A phenylalanine on a loop of the target is the landmark of this site, with a nanobody's side chains gathered around its ring. The target is the tRNA threonylcarbamoyladenosine biosynthesis protein TsaE from Porphyromonadaceae. All complexes here are modelled, so every binding outcome is a prediction rather than a measurement.

Target: MITLTIPSLEHLRPTARTLLDLTEGRRVFAFYAPMGTGKTTFITALCEELGVEDVMNSPTFAIVNEYAIPSREEVAFHMDCYRLETLEDALNVGFSDYLTSGAYCFVEWPEIIEGLLPEDTVRLEMYERADGARVVSCEL

Starting nanobody: EVQLVESGGGLVQPGRSLTLSCAASGFTVSSYAMGWYRQAPGKQRELVAAILRHWLYYADSVKGRFTISRDNAKNSIYLQMNSLRPEDTALYYCAAQKYGSPDQYWGQGTQVTVSS

Computed backbone of the complex, before any changes:
């Protein structure tokens, strides 16, 4: 069990760096958290630490956004399952291709695609404490 | 240059039907995620329907009444709107996003007004 605390926005990047160091070699990250917890904000920090230079936004009706990581000659996929209702929806969008591509995948609302997640997926839980700090935890 | 041109809006009575069209140029509609958004005065813009590869999406407020479709030969998408209600009154926008890309393209919109 790994537990990381993000007391404020200035701790986002150092915490993202720490998570990446602890999960070296892992590519798929699935985020289980309530709405408003800061999943997208933390995913942005992770991608920035990986070297993404583009402005990042949550995926819209396209479900998946691809971002270049120029320094690594790699890509990151930001995937948002919020509007998907079934596993078949995810298959119809083509999620299997992204999840098996070898690219980084950061998945919001992963519950309906549990059956598609690779065995070595890092499953992260996030919540907000009463003092406004965010807590991120995962098993490796 | 990517362009999206909506048409087919107008004034209709409650319970009637209307078909919106969106003609695309500068890309092939089958290679993009395509969607219809609407915005009523003073409200936030909302996604009404989308088509991406084999996936179809409808907002709960329009399920069973609206149908999105794609015609590759005409490089267009359509929104068939049946059983129209006053609450469907809005400016309807066609939107496109290349599959896997964060970049979005929007039309100028077509007005639908449902009123007696």
């Amino acid at each position: 069990m790994i537990t990381l605390t993000i007391p404020s926005l200035e701790h986002l990047r150092p915490t993202a760096r720490t998570l990446l160091d602890l999960t070296e070699g892992r590519r798929v990250f699935a985020f289980y958290a309530p709405m408003g917890t800061g999943k997208t904000t933390f995913i942005t920090a992770l991608c920035e630490e990986l070297g993404v230079e583009d402005v990042m936004n949550s995926p819209t009706f396209a479900i998946v956004n691809e971002y270049a990581i120029p320094s690594r000659e790699e890509v990151a996929f930001h995937m948002d399952c919020y509007r998907l209702e079934t596993l078949e929806d995810a298959l119809n969008v083509g999620f299997s291709d992204y999840l098996t591509s070898g690219a980084y995948c950061f998945v919001e609302w992963p519950e309906i695609i549990e059956g598609l997640l690779p065995e070595d997926t890092v499953r992260l839980e996030m919540y907000e404490r009463a003092d406004g700090a965010r807590v991120v935890s995962c098993e490796l | 240059e990517v362009q999206l041109v909506e048409s087919g809006g107008g004034l209709v009575q409650p319970g009637r039907s209307l078909t919106l069209s969106c003609a695309a140029s500068g890309f092939t509609v089958s290679s993009y995620a395509m969607g219809w958004y609407r915005q009523a005065p003073g409200k936030q813009r909302e996604l009404v329907a989308a088509i991406l590869r084999h996936w179809l999406y409808y907002a709960d407020s329009v399920k069973g009444r609206f149908t999105i479709s794609r015609d590759n030969a005409k490089n267009s998408i359509y929104l068939q709107m049946n059983s129209l209600r006053p609450e469907d009154t809005a400016l309807y926008y066609c939107a496109a996003q290349k599959y896997g890309s964060p970049d979005q393209y929007w039309g100028q919109g077509t007005q639908v007004t449902v009123s007696s």

Numbering runs sequentially along each chain, with no antibody scheme. Each step mutates the incumbent, the best binder so far.

## Step 1: G100H

In CDR3, G100 shares a backbone hydrogen bond with target E66. Should we worry that G100H might wreck binding?

No, predicted binding is about the same, and the incumbent stays. Histidine keeps that bond and adds others to target E66 and Y98, so extra contacts need not bring a gain.

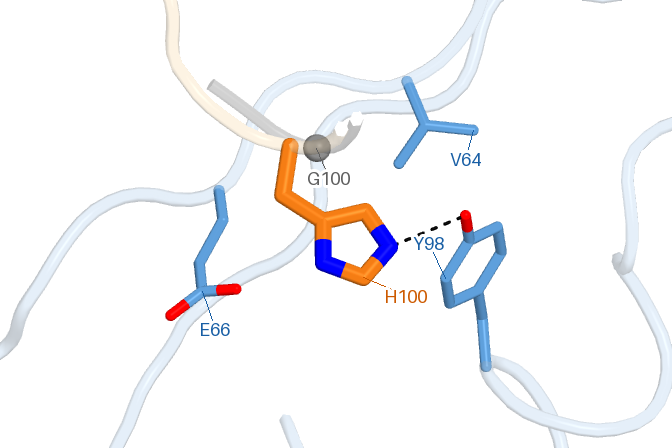
G100H, with the old side chain gray, the new one orange, and target V64, E66 and Y98 blue. Throughout, dashed lines are the polar contacts of just the one model drawn; the text follows the consensus of the predictions, so the two can differ.

## Step 2: R53L and Y99W

R53 in CDR2 and Y99 in CDR3 both hydrogen-bond to the backbone of target V93, and Y99 also bonds to target Y98. Does the R53L, Y99W variant gain or lose affinity?

It loses a great deal of predicted affinity and cannot be placed reliably. Lost hydrogen bonds may be responsible, but this step cannot separate the mutations.

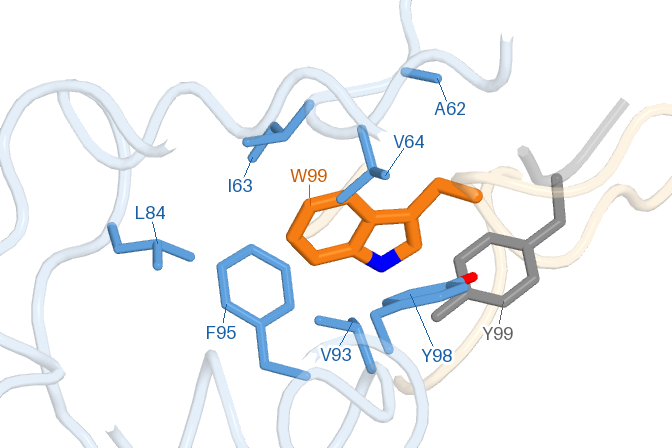
Y99W among target residues including V93, F95 and Y98.

## Step 3: R53D

Besides bonding to target V93, R53 rests against it. Is binding lower or higher after R53D?

Lower, by prediction, and the pose is uncertain. Aspartate is short and cannot donate a hydrogen bond, so it probably cannot replace arginine's link to the backbone.

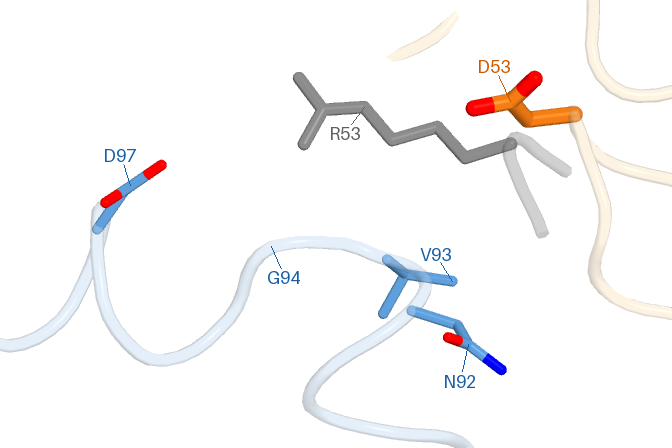
R53D near target N92, V93, G94 and D97.

## Step 4: R53L

Leucine could preserve R53's packing on target V93, though not its hydrogen bond. Is R53L alone cause for concern?

Yes, binding is predicted to worsen, with no dependable pose. Both replacements suggest that arginine's reach and hydrogen bond matter. The loss is smaller than in step 2, so Y99W probably adds harm there.

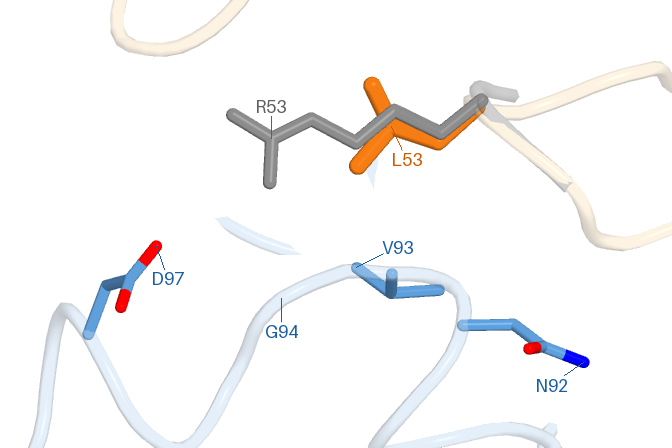
R53L laid onto the incumbent's pose, beside target N92, V93, G94 and D97.

## Step 5: Y99L

Y99 leans on target Y98 and bonds to both it and V93. Does Y99L raise or reduce affinity?

Neither; predicted affinity is essentially unchanged, and the incumbent stays. Leucine makes no lasting contact with the target, which suggests that tyrosine's contacts are dispensable.

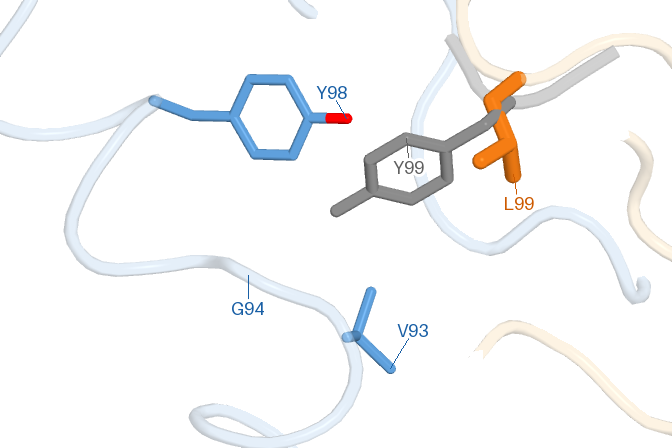
Y99L near target V93, G94 and Y98.

## Step 6: S101M

S101 in CDR3 only grazes target V64 and N65. Is binding weaker or stronger after S101M?

Stronger, in the prediction, and S101M is carried forward. Methionine merely brushes target N65 and E66, so the contacts do not explain the gain.

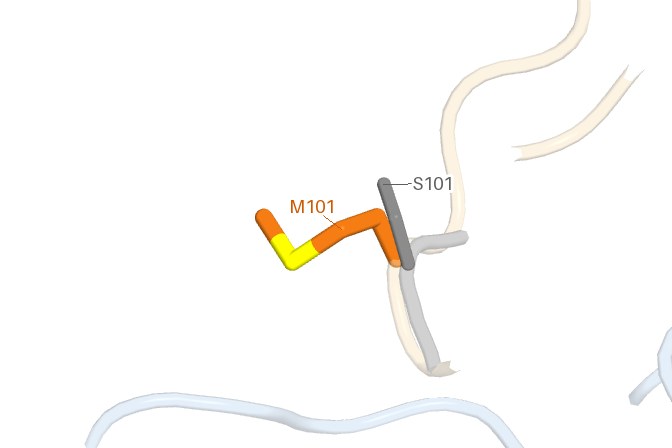
S101M, with no target residue close enough to draw.

## Step 7: M34W

M34 in CDR1 has only marginal contact with the landmark phenylalanine, target F61. Might M34W damage binding?

Yes, it is predicted to, and methionine stays. Tryptophan hardly reaches F61 either, while binder A50 loses its packing on that ring. The added bulk may shift neighbouring residues.

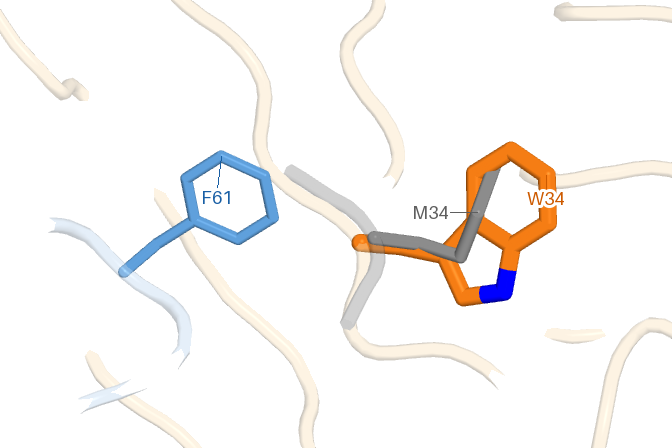
M34W beside target F61.

## Step 8: H54W and A96Y

H54 in CDR2 lies against target N92, and A96 in CDR3 skims target F61. Do H54W and A96Y together gain or lose affinity?

Predicted affinity falls steeply, and no reliable pose emerges. Either larger ring could crowd its surroundings, but neither can be singled out.

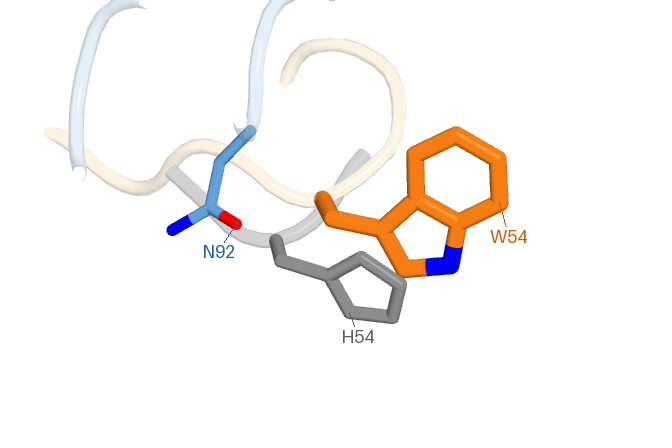
H54W beside target N92.

## Step 9: L52V and H54Q

In CDR2, L52 touches target A62, I63 and V93, while H54 meets target N92. Is binding lower or higher after L52V and H54Q?

Predicted binding is higher, and both mutations join the incumbent. Valine keeps only the V93 contact, glutamine adds a backbone-to-backbone hydrogen bond with N92, and binder W55 now reaches N92 too. The loop may settle closer to this target helix, though the credit belongs to the pair.

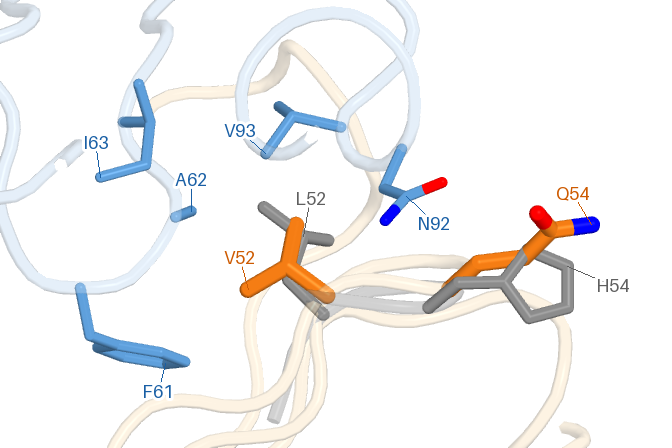
L52V and H54Q with target F61, A62, I63, N92 and V93.

## Step 10: G100F and Q104S

In CDR3, G100 bonds to the backbone of target E66, and Q104 hydrogen-bonds to target T60. Should G100F with Q104S worry us?

Yes, binding is expected to weaken, and the pair is dropped. Phenylalanine keeps the backbone bond and lies against target V64, E66, F77 and Y98, but serine loses T60, and binder M101 and P102 shed contacts. Those losses may outweigh the new packing, though neither mutation is tested alone.

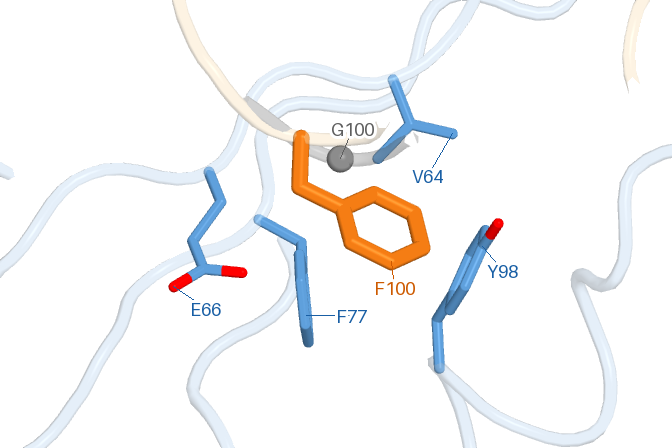
G100F with target V64, E66, F77 and Y98.

## Step 11: G35P

G35 in CDR1 sits at the fringe of target F61. Does the G35P variant gain or lose affinity?

It suffers a large predicted loss, leaving its placement uncertain. Proline restricts the backbone and removes an amide hydrogen, which may distort the surface that receives F61.

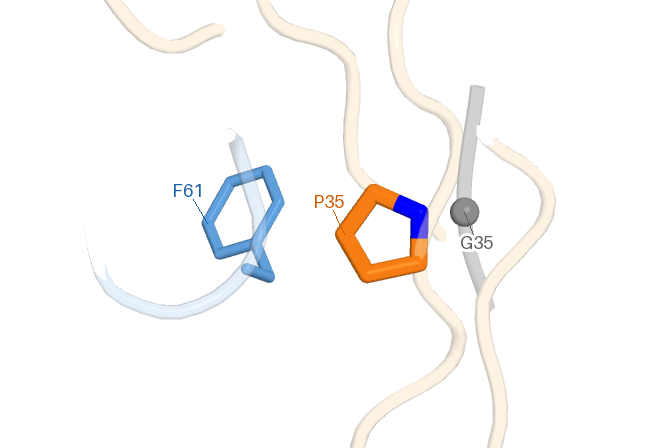
G35P beside target F61.

## Step 12: W55L

W55 in CDR2 spreads across target I63, R83, L84, D89, N92 and V93. Is binding weaker or stronger after W55L?

Far weaker, as modelled, with no trustworthy pose. Leucine is hydrophobic but probably too small to cover this broad patch.

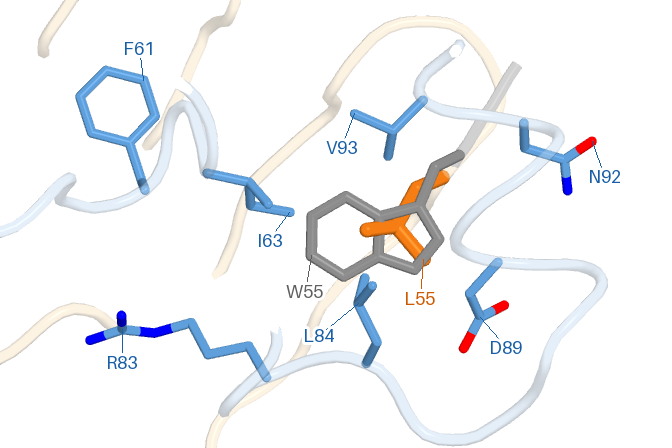
W55L among target residues including I63, R83, L84 and V93.

## Step 13: W55F

The incumbent still covers that patch with tryptophan. Does W55F put binding at risk?

No, it seems to leave predicted binding alone, and W55 stays. Phenylalanine retains all those contacts except target R83, and binder V52 picks up target A62. Compared with leucine, a flat aromatic face appears to be what counts.

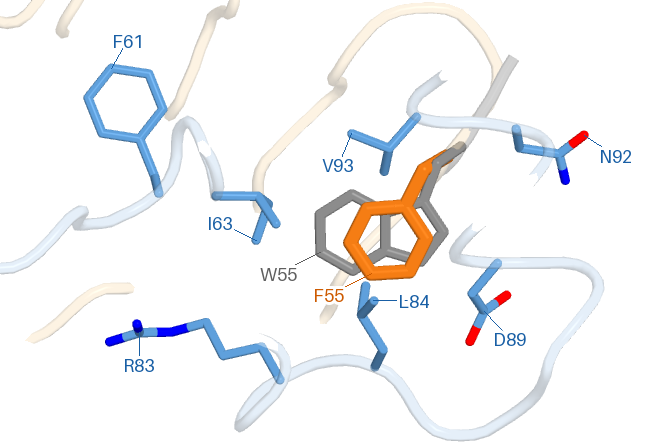
W55F among target residues including I63, L84, D89 and N92.

## Step 14: A33M

A33 in CDR1 nestles against target F61 and A62. Does A33M raise or reduce affinity?

It sharply reduces predicted affinity, and the complex cannot be modelled with confidence. Alanine's methyl group probably fills a space too tight for methionine.

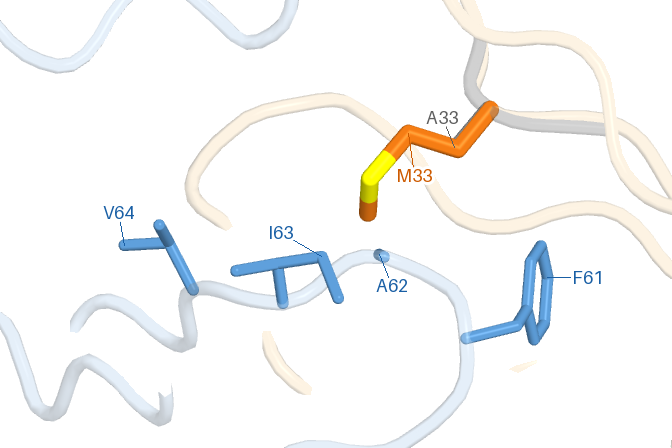
A33M laid onto the incumbent's pose, with target F61, A62, I63 and V64.

## Step 15: G100N

G100 still holds target E66 through its backbone. Is binding lower or higher after G100N?

Neither; the prediction is much the same, and glycine stays. Asparagine keeps the bond, touches target E66 and Y98, and hydrogen-bonds to Y98. Binder V52 gains target A62, while binder M101 loses E66. As with histidine, new polar contacts may only repay the cost of displacing water.

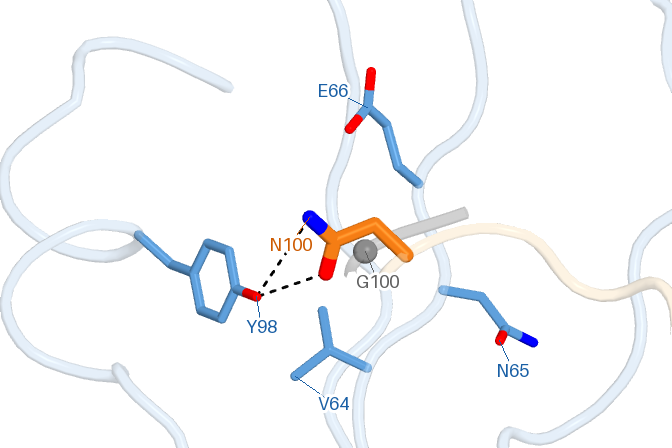
G100N with target V64, N65, E66 and Y98.

## Step 16: M34W

M34 still only grazes target F61, now in an incumbent carrying L52V and H54Q. Should we worry about M34W here?

No, it is predicted to enhance binding, and it is kept. Tryptophan remains marginal to F61, and binder V52 gains target A62. However, binder A50 again loses F61, and binder G100 and M101 lose their links to target E66, so contacts alone do not explain the gain. Since only the CDR2 pair differs from step 7, it may help accommodate the larger ring.

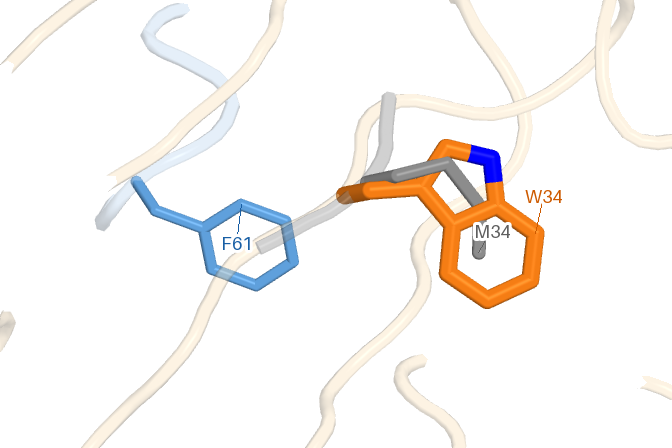
M34W next to target F61.

## What the target wants

The best design overall carries M34W, L52V, H54Q and S101M. Its predicted binding is far better than the start's, and its interface is modelled with moderate confidence.

Final nanobody: EVQLVESGGGLVQPGRSLTLSCAASGFTVSSYAWGWYRQAPGKQRELVAAIVRQWLYYADSVKGRFTISRDNAKNSIYLQMNSLRPEDTALYYCAAQKYGMPDQYWGQGTQVTVSS

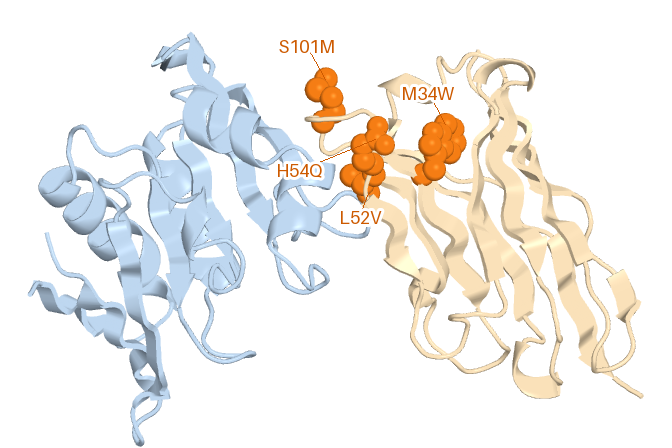
The final complex, with the target pale blue, the binder pale orange and the mutated side chains as orange spheres.

The predictions favor a binder that surrounds target F61 with A33, Y37, L47, A95, Q97 and Q104. Polar links accompany this packing: binder Q97 and Q104 hydrogen-bond to target N65 and T60 respectively, and binder K63 forms a salt bridge with target E85.

In CDR2, they favor an aromatic ring at 55, arginine at 53 to reach the backbone of target V93, and V52 paired with Q54. Tryptophan at binder position 34 helps only with that pair present. In CDR3, methionine is preferred to serine at 101, while leucine at 99 and added polar contacts at 100 change little.

The predictions argue against bulk at binder position 33, proline at 35, aspartate or leucine at 53, and leucine at 55. They also disfavor R53L with Y99W, H54W with A96Y, and G100F with Q104S.